Engineer: The target is primosomal replication protein N from Pseudomonadota.

Target sequence: MRGGSDNKLILAGEIVSLDPVRYSPAGIPIAKAILRHESRQSGQIMQCELMIAAQGENAEMLEKFKPGARIRVAGPITRASQNNRNLLMWIEHLTEE

Starting minibinder: SSEEEFFEAAEKFMKSKGFDAEIEISFDSSDEEEIKEFAREFIEQFSSFLGNEGEELLEKFFS

This is the structural model for those sequences.
Amino acid sequence: MRGGSDNKLILAGEIVSLDPVRYSPAGIPIAKAILRHESRQSGQIMQCELMIAAQGENAEMLEKFKPGARIRVAGPITRASQNNRNLLMWIEHLTEE
Amino acid sequence: SSEEEFFEAAEKFMKSKGFDAEIEISFDSSDEEEIKEFAREFIEQFSSFLGNEGEELLEKFFS
């Protein structure tokens, strides 16, 4: 069950890693990756990483990319699990940049 | 609301540091402890773009 938030984040970045695609009992593909957002400000490089996940058609799109590819993702962010403090985005929209 | 103001301020600060993203976060719950916990996790997740400002914003908008 998702955390109770109605939110949206739009973030562009580079795929750092892709987990092997998994499938739900109903055969729906589930893909997860790590996206790194990087910025250069005043000669400094600042980075953050976000776990991103997708189901269905978005998972099929995500799994075709390789580490190093640049994408733009949009979707809500939530906790990865009740006991995990890391945040995760469930992708609603994905485009290649 | 306090959470909306927090996330709006955080977004503006992060963008001033070069964060290229749009953030729109709201909650359909009145559980302030759950929302505050999420805000802390958000600060941790994006700490390279928030630095010490995240904690200052947390104190400002969440008692």
């Amino acid at each position: 069950m998702r955390g109770g938030s109605d939110n949206k984040l739009i973030l562009a970045g580079e795929i750092v890693s892709l987990d092997p695609v998994r499938y739900s009992p109903a055969g729906i593909p589930i893909a997860k990756a790590i996206l790194r957002h990087e910025s250069r400000q005043s000669g400094q490089i600042m980075q953050c990483e976000l776990m991103i996940a997708a189901q269905g058609e978005n998972a099929e799109m995500l799994e075709k990319f390789k580490p190093g590819a640049r994408i733009r993702v949009a979707g809500p962010i939530t906790r990865a699990s009740q006991n995990n403090r890391n945040l995760l985005m469930w992708i609603e929209h994905l485009t290649e940049e | 609301s306090s959470e909306e103001e927090f996330f709006e301020a955080a977004e503006k600060f992060m963008k001033s540091k070069g964060f290229d993203a749009e953030i729109e976060i709201s909650f359909d719950s009145s559980d302030e402890e759950e929302i505050k916990e999420f805000a802390r996790e958000f600060i941790e997740q994006f700490s390279s773009f928030l630095g010490n400002e995240g904690e200052e914003l947390l104190e400002k908008f969440f008692s």

Analyst: All structures and effects here come from comparing computed predictions of the interface, not from measurements.

Engineer: What do Lys17His and Gly18Gln do to the starting binder?

Analyst: They are expected to reduce affinity sharply. In the parent, Lys17 on the first helix rests against target Met46, while the backbone of loop residue Gly18 hydrogen bonds to target Ser39. The variant cannot be placed reliably, so its contacts are unknown and the starting design remains the parent.

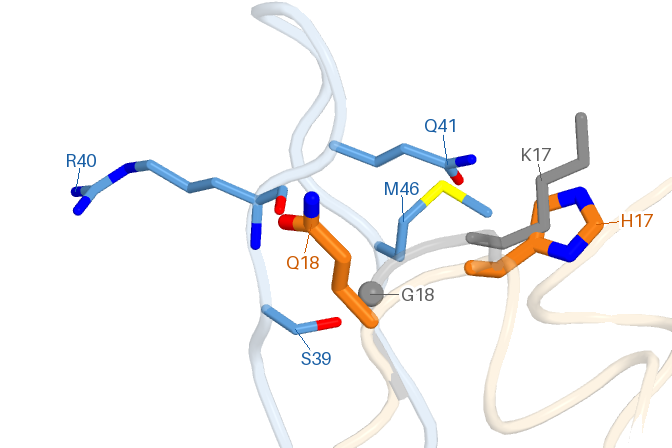
Lys17His and Gly18Gln near target Ser39, Gln41 and Met46, with old side chains gray, new ones orange and target residues blue. Each close-up shows one of several predicted models, with close polar atoms joined by dashes; some don't hold up in repeat predictions, and the text doesn't count them.

Engineer: How about Gly18Thr with Glu22Ile?

Analyst: That trial ranks far lower. Glu22, in the binder's strand, lies against target Ile10 and pairs with its backbone. Isoleucine usually suits strands, so I suspect the loss of the flexible glycine, but there is no trustworthy pose to check.

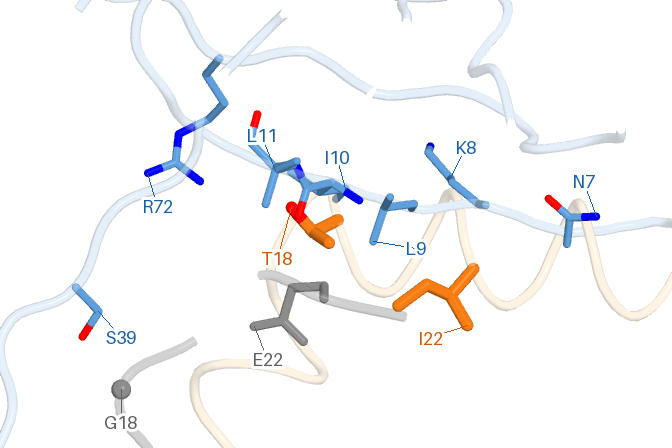
Gly18Thr and Glu22Ile overlaid on the parent's pose, near target Ile10 and Ser39.

Engineer: And Asp28Asn with Phe38Thr?

Analyst: This is expected to be a much weaker binder, with no clear placement. Loop residue Asp28 only grazes target Gly4, whereas Phe38 on the second helix covers target Ile77 and Leu87. A small, polar threonine probably leaves that hydrophobic patch poorly covered.

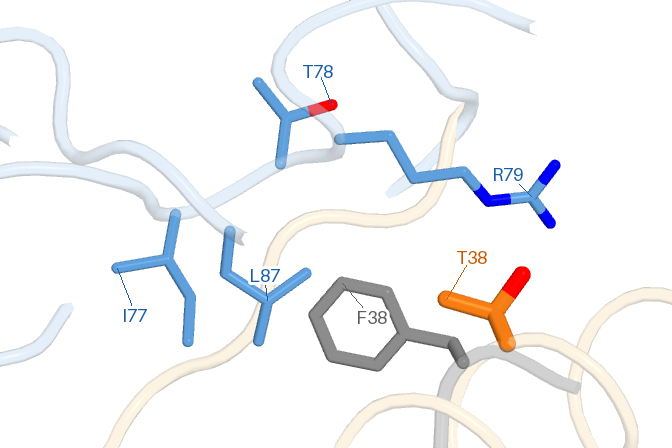
Phe38Thr superimposed on the parent's pose, beside target Ile77 and Leu87.

Engineer: What happens with Phe38Tyr and Phe46Leu?

Analyst: The pair is expected to hurt badly. It adds a hydroxyl to the ring that meets target Ile77 and Leu87 in the parent, and removes the ring on the same helix that meets target Cys48. The new arrangement is uncertain, and either swap could be responsible.

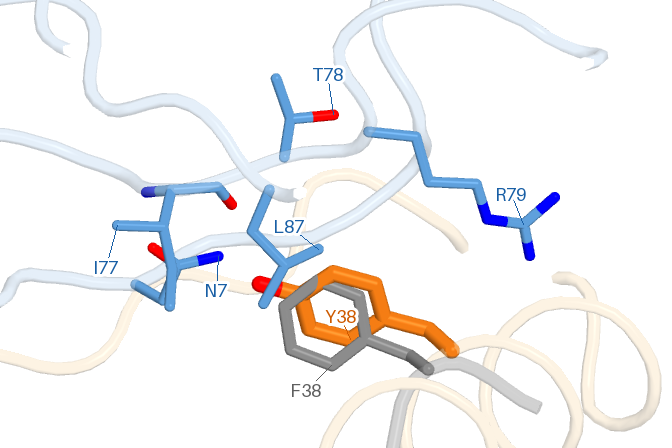
Phe38Tyr laid onto the parent's pose, with target Ile77, Thr78 and Leu87.

Engineer: Where do Asp20His and Ala21Leu land?

Analyst: They rank far lower, without a dependable pose. The parent's loop residue Asp20 hydrogen bonds through its backbone to target His37, and strand residue Ala21 touches target Leu11. Leucine may be too large there, or the lost aspartate may matter.

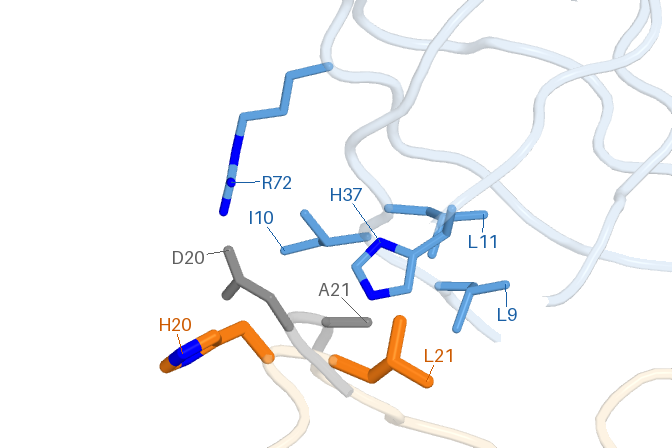
Asp20His and Ala21Leu beside target Leu11, His37 and Arg72.

Engineer: What about Gly18Tyr and Glu34Trp?

Analyst: Expect a much weaker binder, whose position is unresolved. The parent's Glu34, on the second helix, only brushes target Arg79. The likelier trouble is a large ring replacing glycine in the loop by target Ser39.

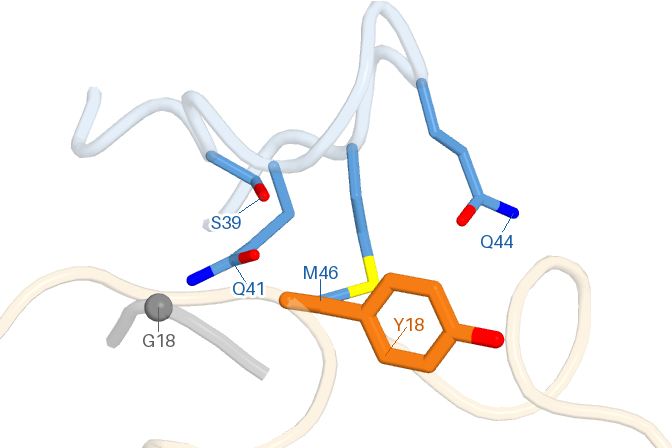
Gly18Tyr near target Ser39, Gln41 and Met46.

Engineer: Suppose Gly18Tyr comes with Lys17Met instead?

Analyst: It also ranks far lower. No convincing pose shows whether the contacts with target Met46 and Ser39 survive. Glutamine, threonine and tyrosine at binder position 18 all accompany large losses, suggesting that the loop needs glycine's size or backbone freedom.

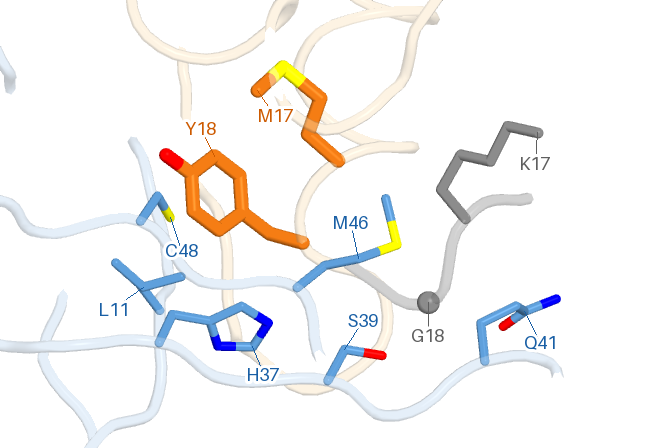
Gly18Tyr and Lys17Met overlaid on the parent's pose, near target Ser39 and Met46.

Engineer: How do Ser26Lys and Phe38Met fare?

Analyst: They are expected to reduce affinity greatly, and the docking is uncertain. The parent's Ser26, in the strand, hydrogen bonds to the backbone of target Asp6. Lysine removes its hydroxyl, while methionine, though hydrophobic, may not match a flat ring against target Ile77 and Leu87.

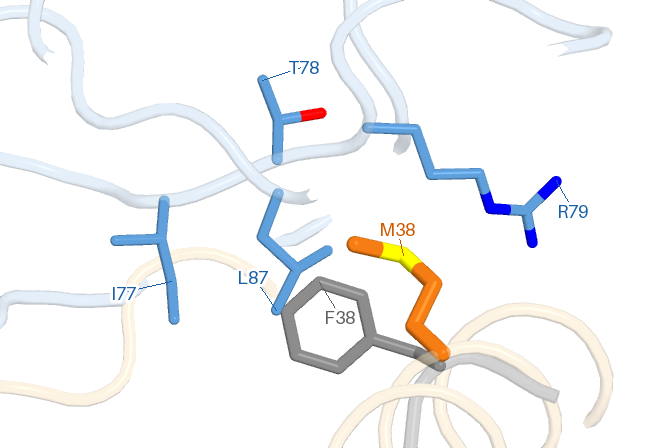
Phe38Met superimposed on the parent's pose, by target Ile77 and Leu87.

Engineer: What comes of Glu24Asp with Glu41Ala?

Analyst: This trial ranks higher and becomes the parent. Asp24 keeps the strand's backbone pairing with target Lys8. On the second helix, Ala41 gives up a salt bridge to target Arg79 but still touches target Arg85 and Leu87, and binder Glu44 now meets that Arg85. A smaller side chain may let the helix settle better, though neither swap is isolated.

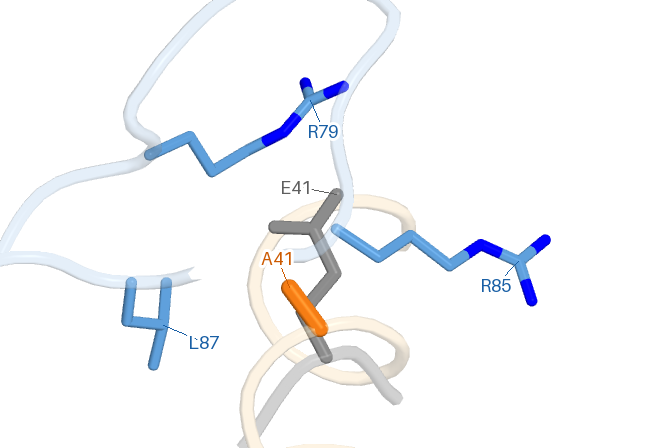
Glu41Ala among target Arg79, Arg85 and Leu87.

Engineer: From that parent, what do Glu37Met and Phe46Leu do?

Analyst: They are expected to hurt severely, leaving no reliable pose. Glu37 on the second helix hardly reaches target Arg79, while Phe46 sits against target Cys48. Phe46Leu appears in another large loss here, which casts suspicion on removing that ring.

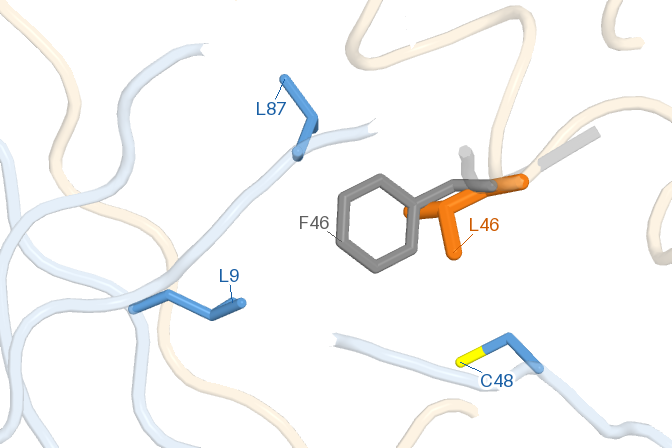
Phe46Leu near target Leu9, Cys48 and Leu87.

Engineer: And Glu44Arg with Phe49Glu, both on the second helix?

Analyst: That variant is expected to be a far weaker binder. Arg44 replaces a salt bridge to target Arg85 with neighboring positive charges. Phe49 lies across target His37, Met46, Gln47 and Cys48, a surface that glutamate only skims. Binder Gly18 also loses its hydrogen bond to target Ser39. Both swaps plausibly contribute.

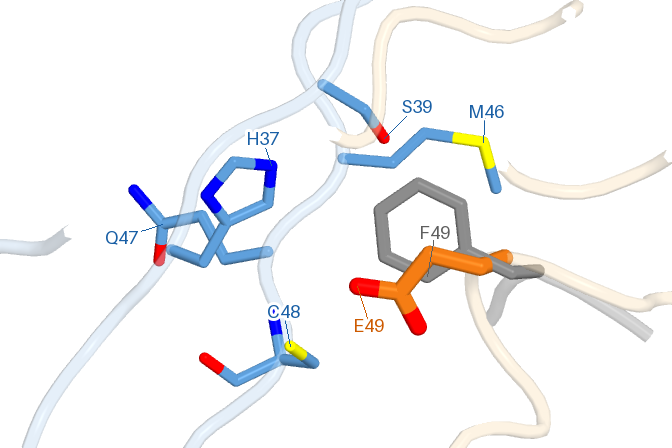
Phe49Glu with target His37, Met46, Gln47 and Cys48.

Engineer: How does Glu37Trp with Ala41His compare?

Analyst: It ranks lower. Trp37 makes fuller contact than glutamate, reaching target Arg79 and Leu87, and His41 keeps alanine's partners, target Arg85 and Leu87. However, binder Lys17, Ile25 and Phe38 lose touch with target Met46, Ile77 and Thr78, respectively. The added bulk may shift the binder.

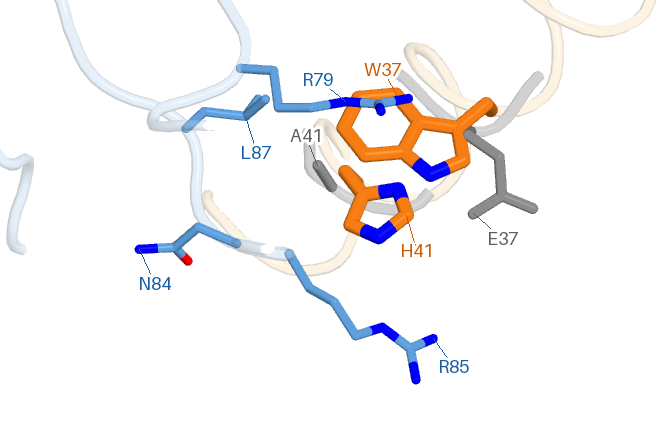
Glu37Trp and Ala41His beside target Arg79, Arg85 and Leu87.

Engineer: What is the effect of Arg40Met and Phe46Met?

Analyst: Together they are expected to reduce affinity. On the second helix, Met40 leans on target Arg85, which arginine scarcely reaches, and binder Glu37 gains a salt bridge to it. The binder's new Met46 still meets target Cys48. These contacts don't explain the loss, though the missing ring might.

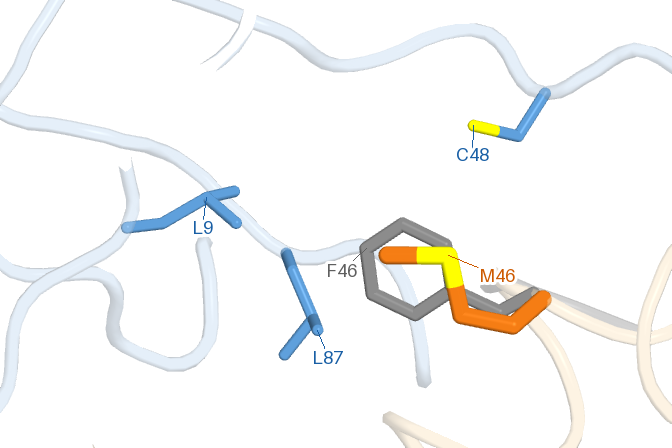
Phe46Met beside target Leu9, Cys48 and Leu87.

Engineer: What about Glu3His and Phe49Leu?

Analyst: They are expected to hurt. Position 3, on the first helix, has no lasting target contact either way. Leu49 keeps target Met46 but loses His37, Gln47 and Cys48, and binder Lys17 and Ile25 lose packing too. Leucine seems too small to span this surface.

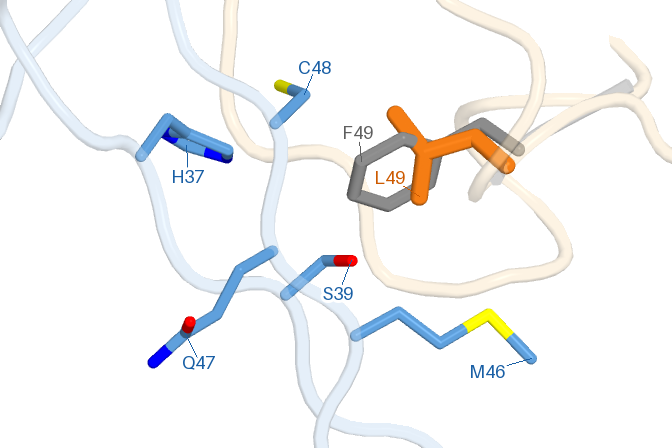
Phe49Leu near target His37, Met46, Gln47 and Cys48.

Engineer: How do Phe19Met and Ile23Val fare?

Analyst: They are expected to enhance affinity, and both carry forward. In the loop, Met19 retains target His37 but releases target Leu11, as does binder Ala21. In the strand, Val23 only grazes target Lys8 and Leu9, like isoleucine. Binder Asp20 gains a salt bridge with target Arg72, so a small loop adjustment may explain the gain.

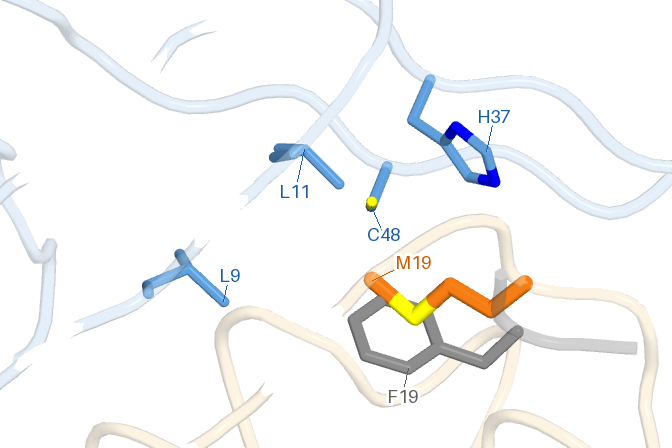
Phe19Met beside target Leu11 and His37.

Engineer: And Ser26His with Ala41Tyr?

Analyst: That ranks lower than the new parent. His26 keeps the backbone pairing with target Asp6 but loses serine's additional hydrogen bond. Tyr41 adds target Arg79 to alanine's contacts, and binder Ile25 gains target Asn7, yet Phe38 loses target Thr78. The missing bond or the bulk at position 41 could be responsible.

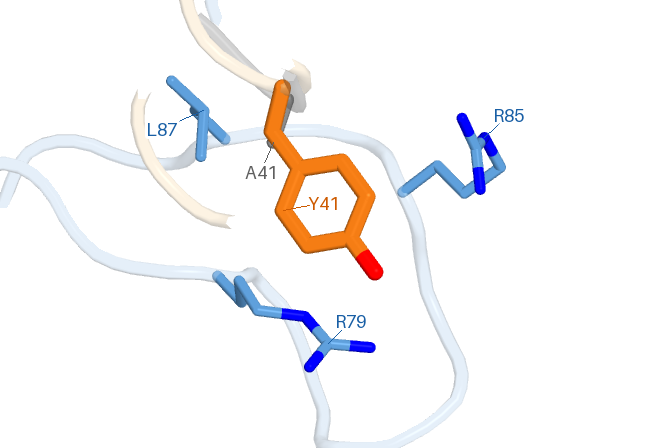
Ala41Tyr among target Arg79, Arg85 and Leu87.

Engineer: What happens with Glu4Arg and Ala21Val?

Analyst: This is expected to be a stronger binder, and it becomes the parent. Position 4, on the first helix, makes no consistent target contact before or after. Val21 nestles against target Leu9 and Leu11, which alanine only brushes. Valine suits strands and probably fills a modest hydrophobic gap. The earlier leucine may have overfilled it, although that trial had a different parent and included Asp20His.

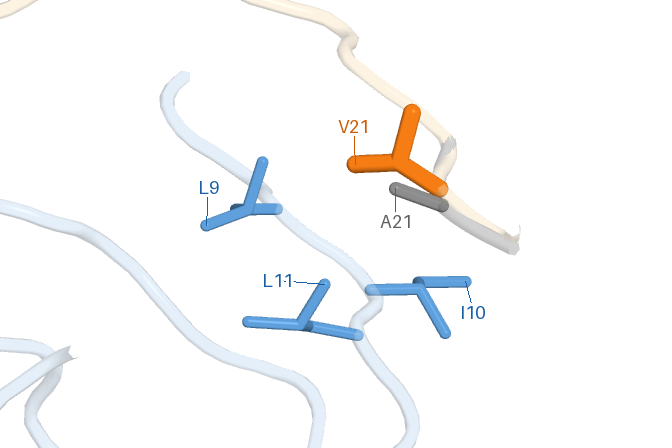
Ala21Val next to target Leu9, Ile10 and Leu11.

Engineer: Which design is best overall?

Analyst: That latest parent, which ranks far higher than the start. It carries Glu4Arg, Phe19Met, Ala21Val, Ile23Val, Glu24Asp and Glu41Ala, and its interface is predicted with confidence.

Final sequence: SSEREFFEAAEKFMKSKGMDVEVDISFDSSDEEEIKEFARAFIEQFSSFLGNEGEELLEKFFS

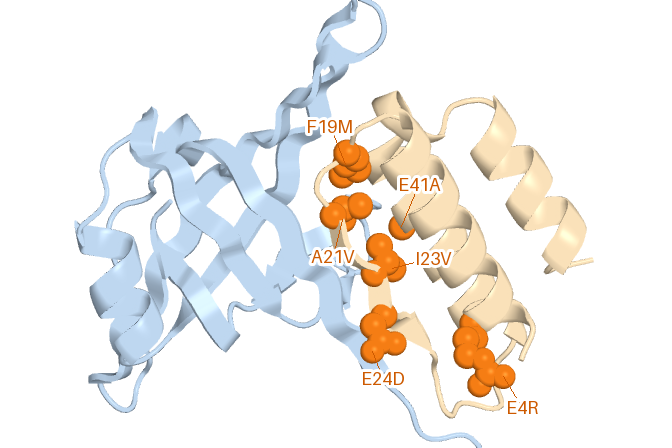
The final complex, with the target pale blue, the binder pale orange and side chains that differ from the start as orange spheres.

Engineer: So what does this target want from a binder?

Analyst: The predictions favor a strand whose positions 22, 24 and 26 pair with the backbone of target Ile10, Lys8 and Asp6, with a compact hydrophobic valine at 21 against target Leu9 and Leu11. In the preceding loop, they favor Gly18 by target Ser39, Met19 on target His37 and an acidic Asp20 facing target Arg72.

On the second helix, they favor phenylalanines: 38 and 42 over target Ile77 and Leu87, 46 on target Cys48, and 49 across the surface around target His37 and Met46. Binder Gln45 and Ser48 supply hydrogen bonds to the target's backbone, while a small Ala41 and an acidic Glu44 suit target Arg85.

They argue against replacing the binder's Gly18, Phe38, Phe46 or Phe49, adding bulk at 41, or placing a positive charge at 44. Because every trial pairs two swaps, each preference for a single position remains an inference.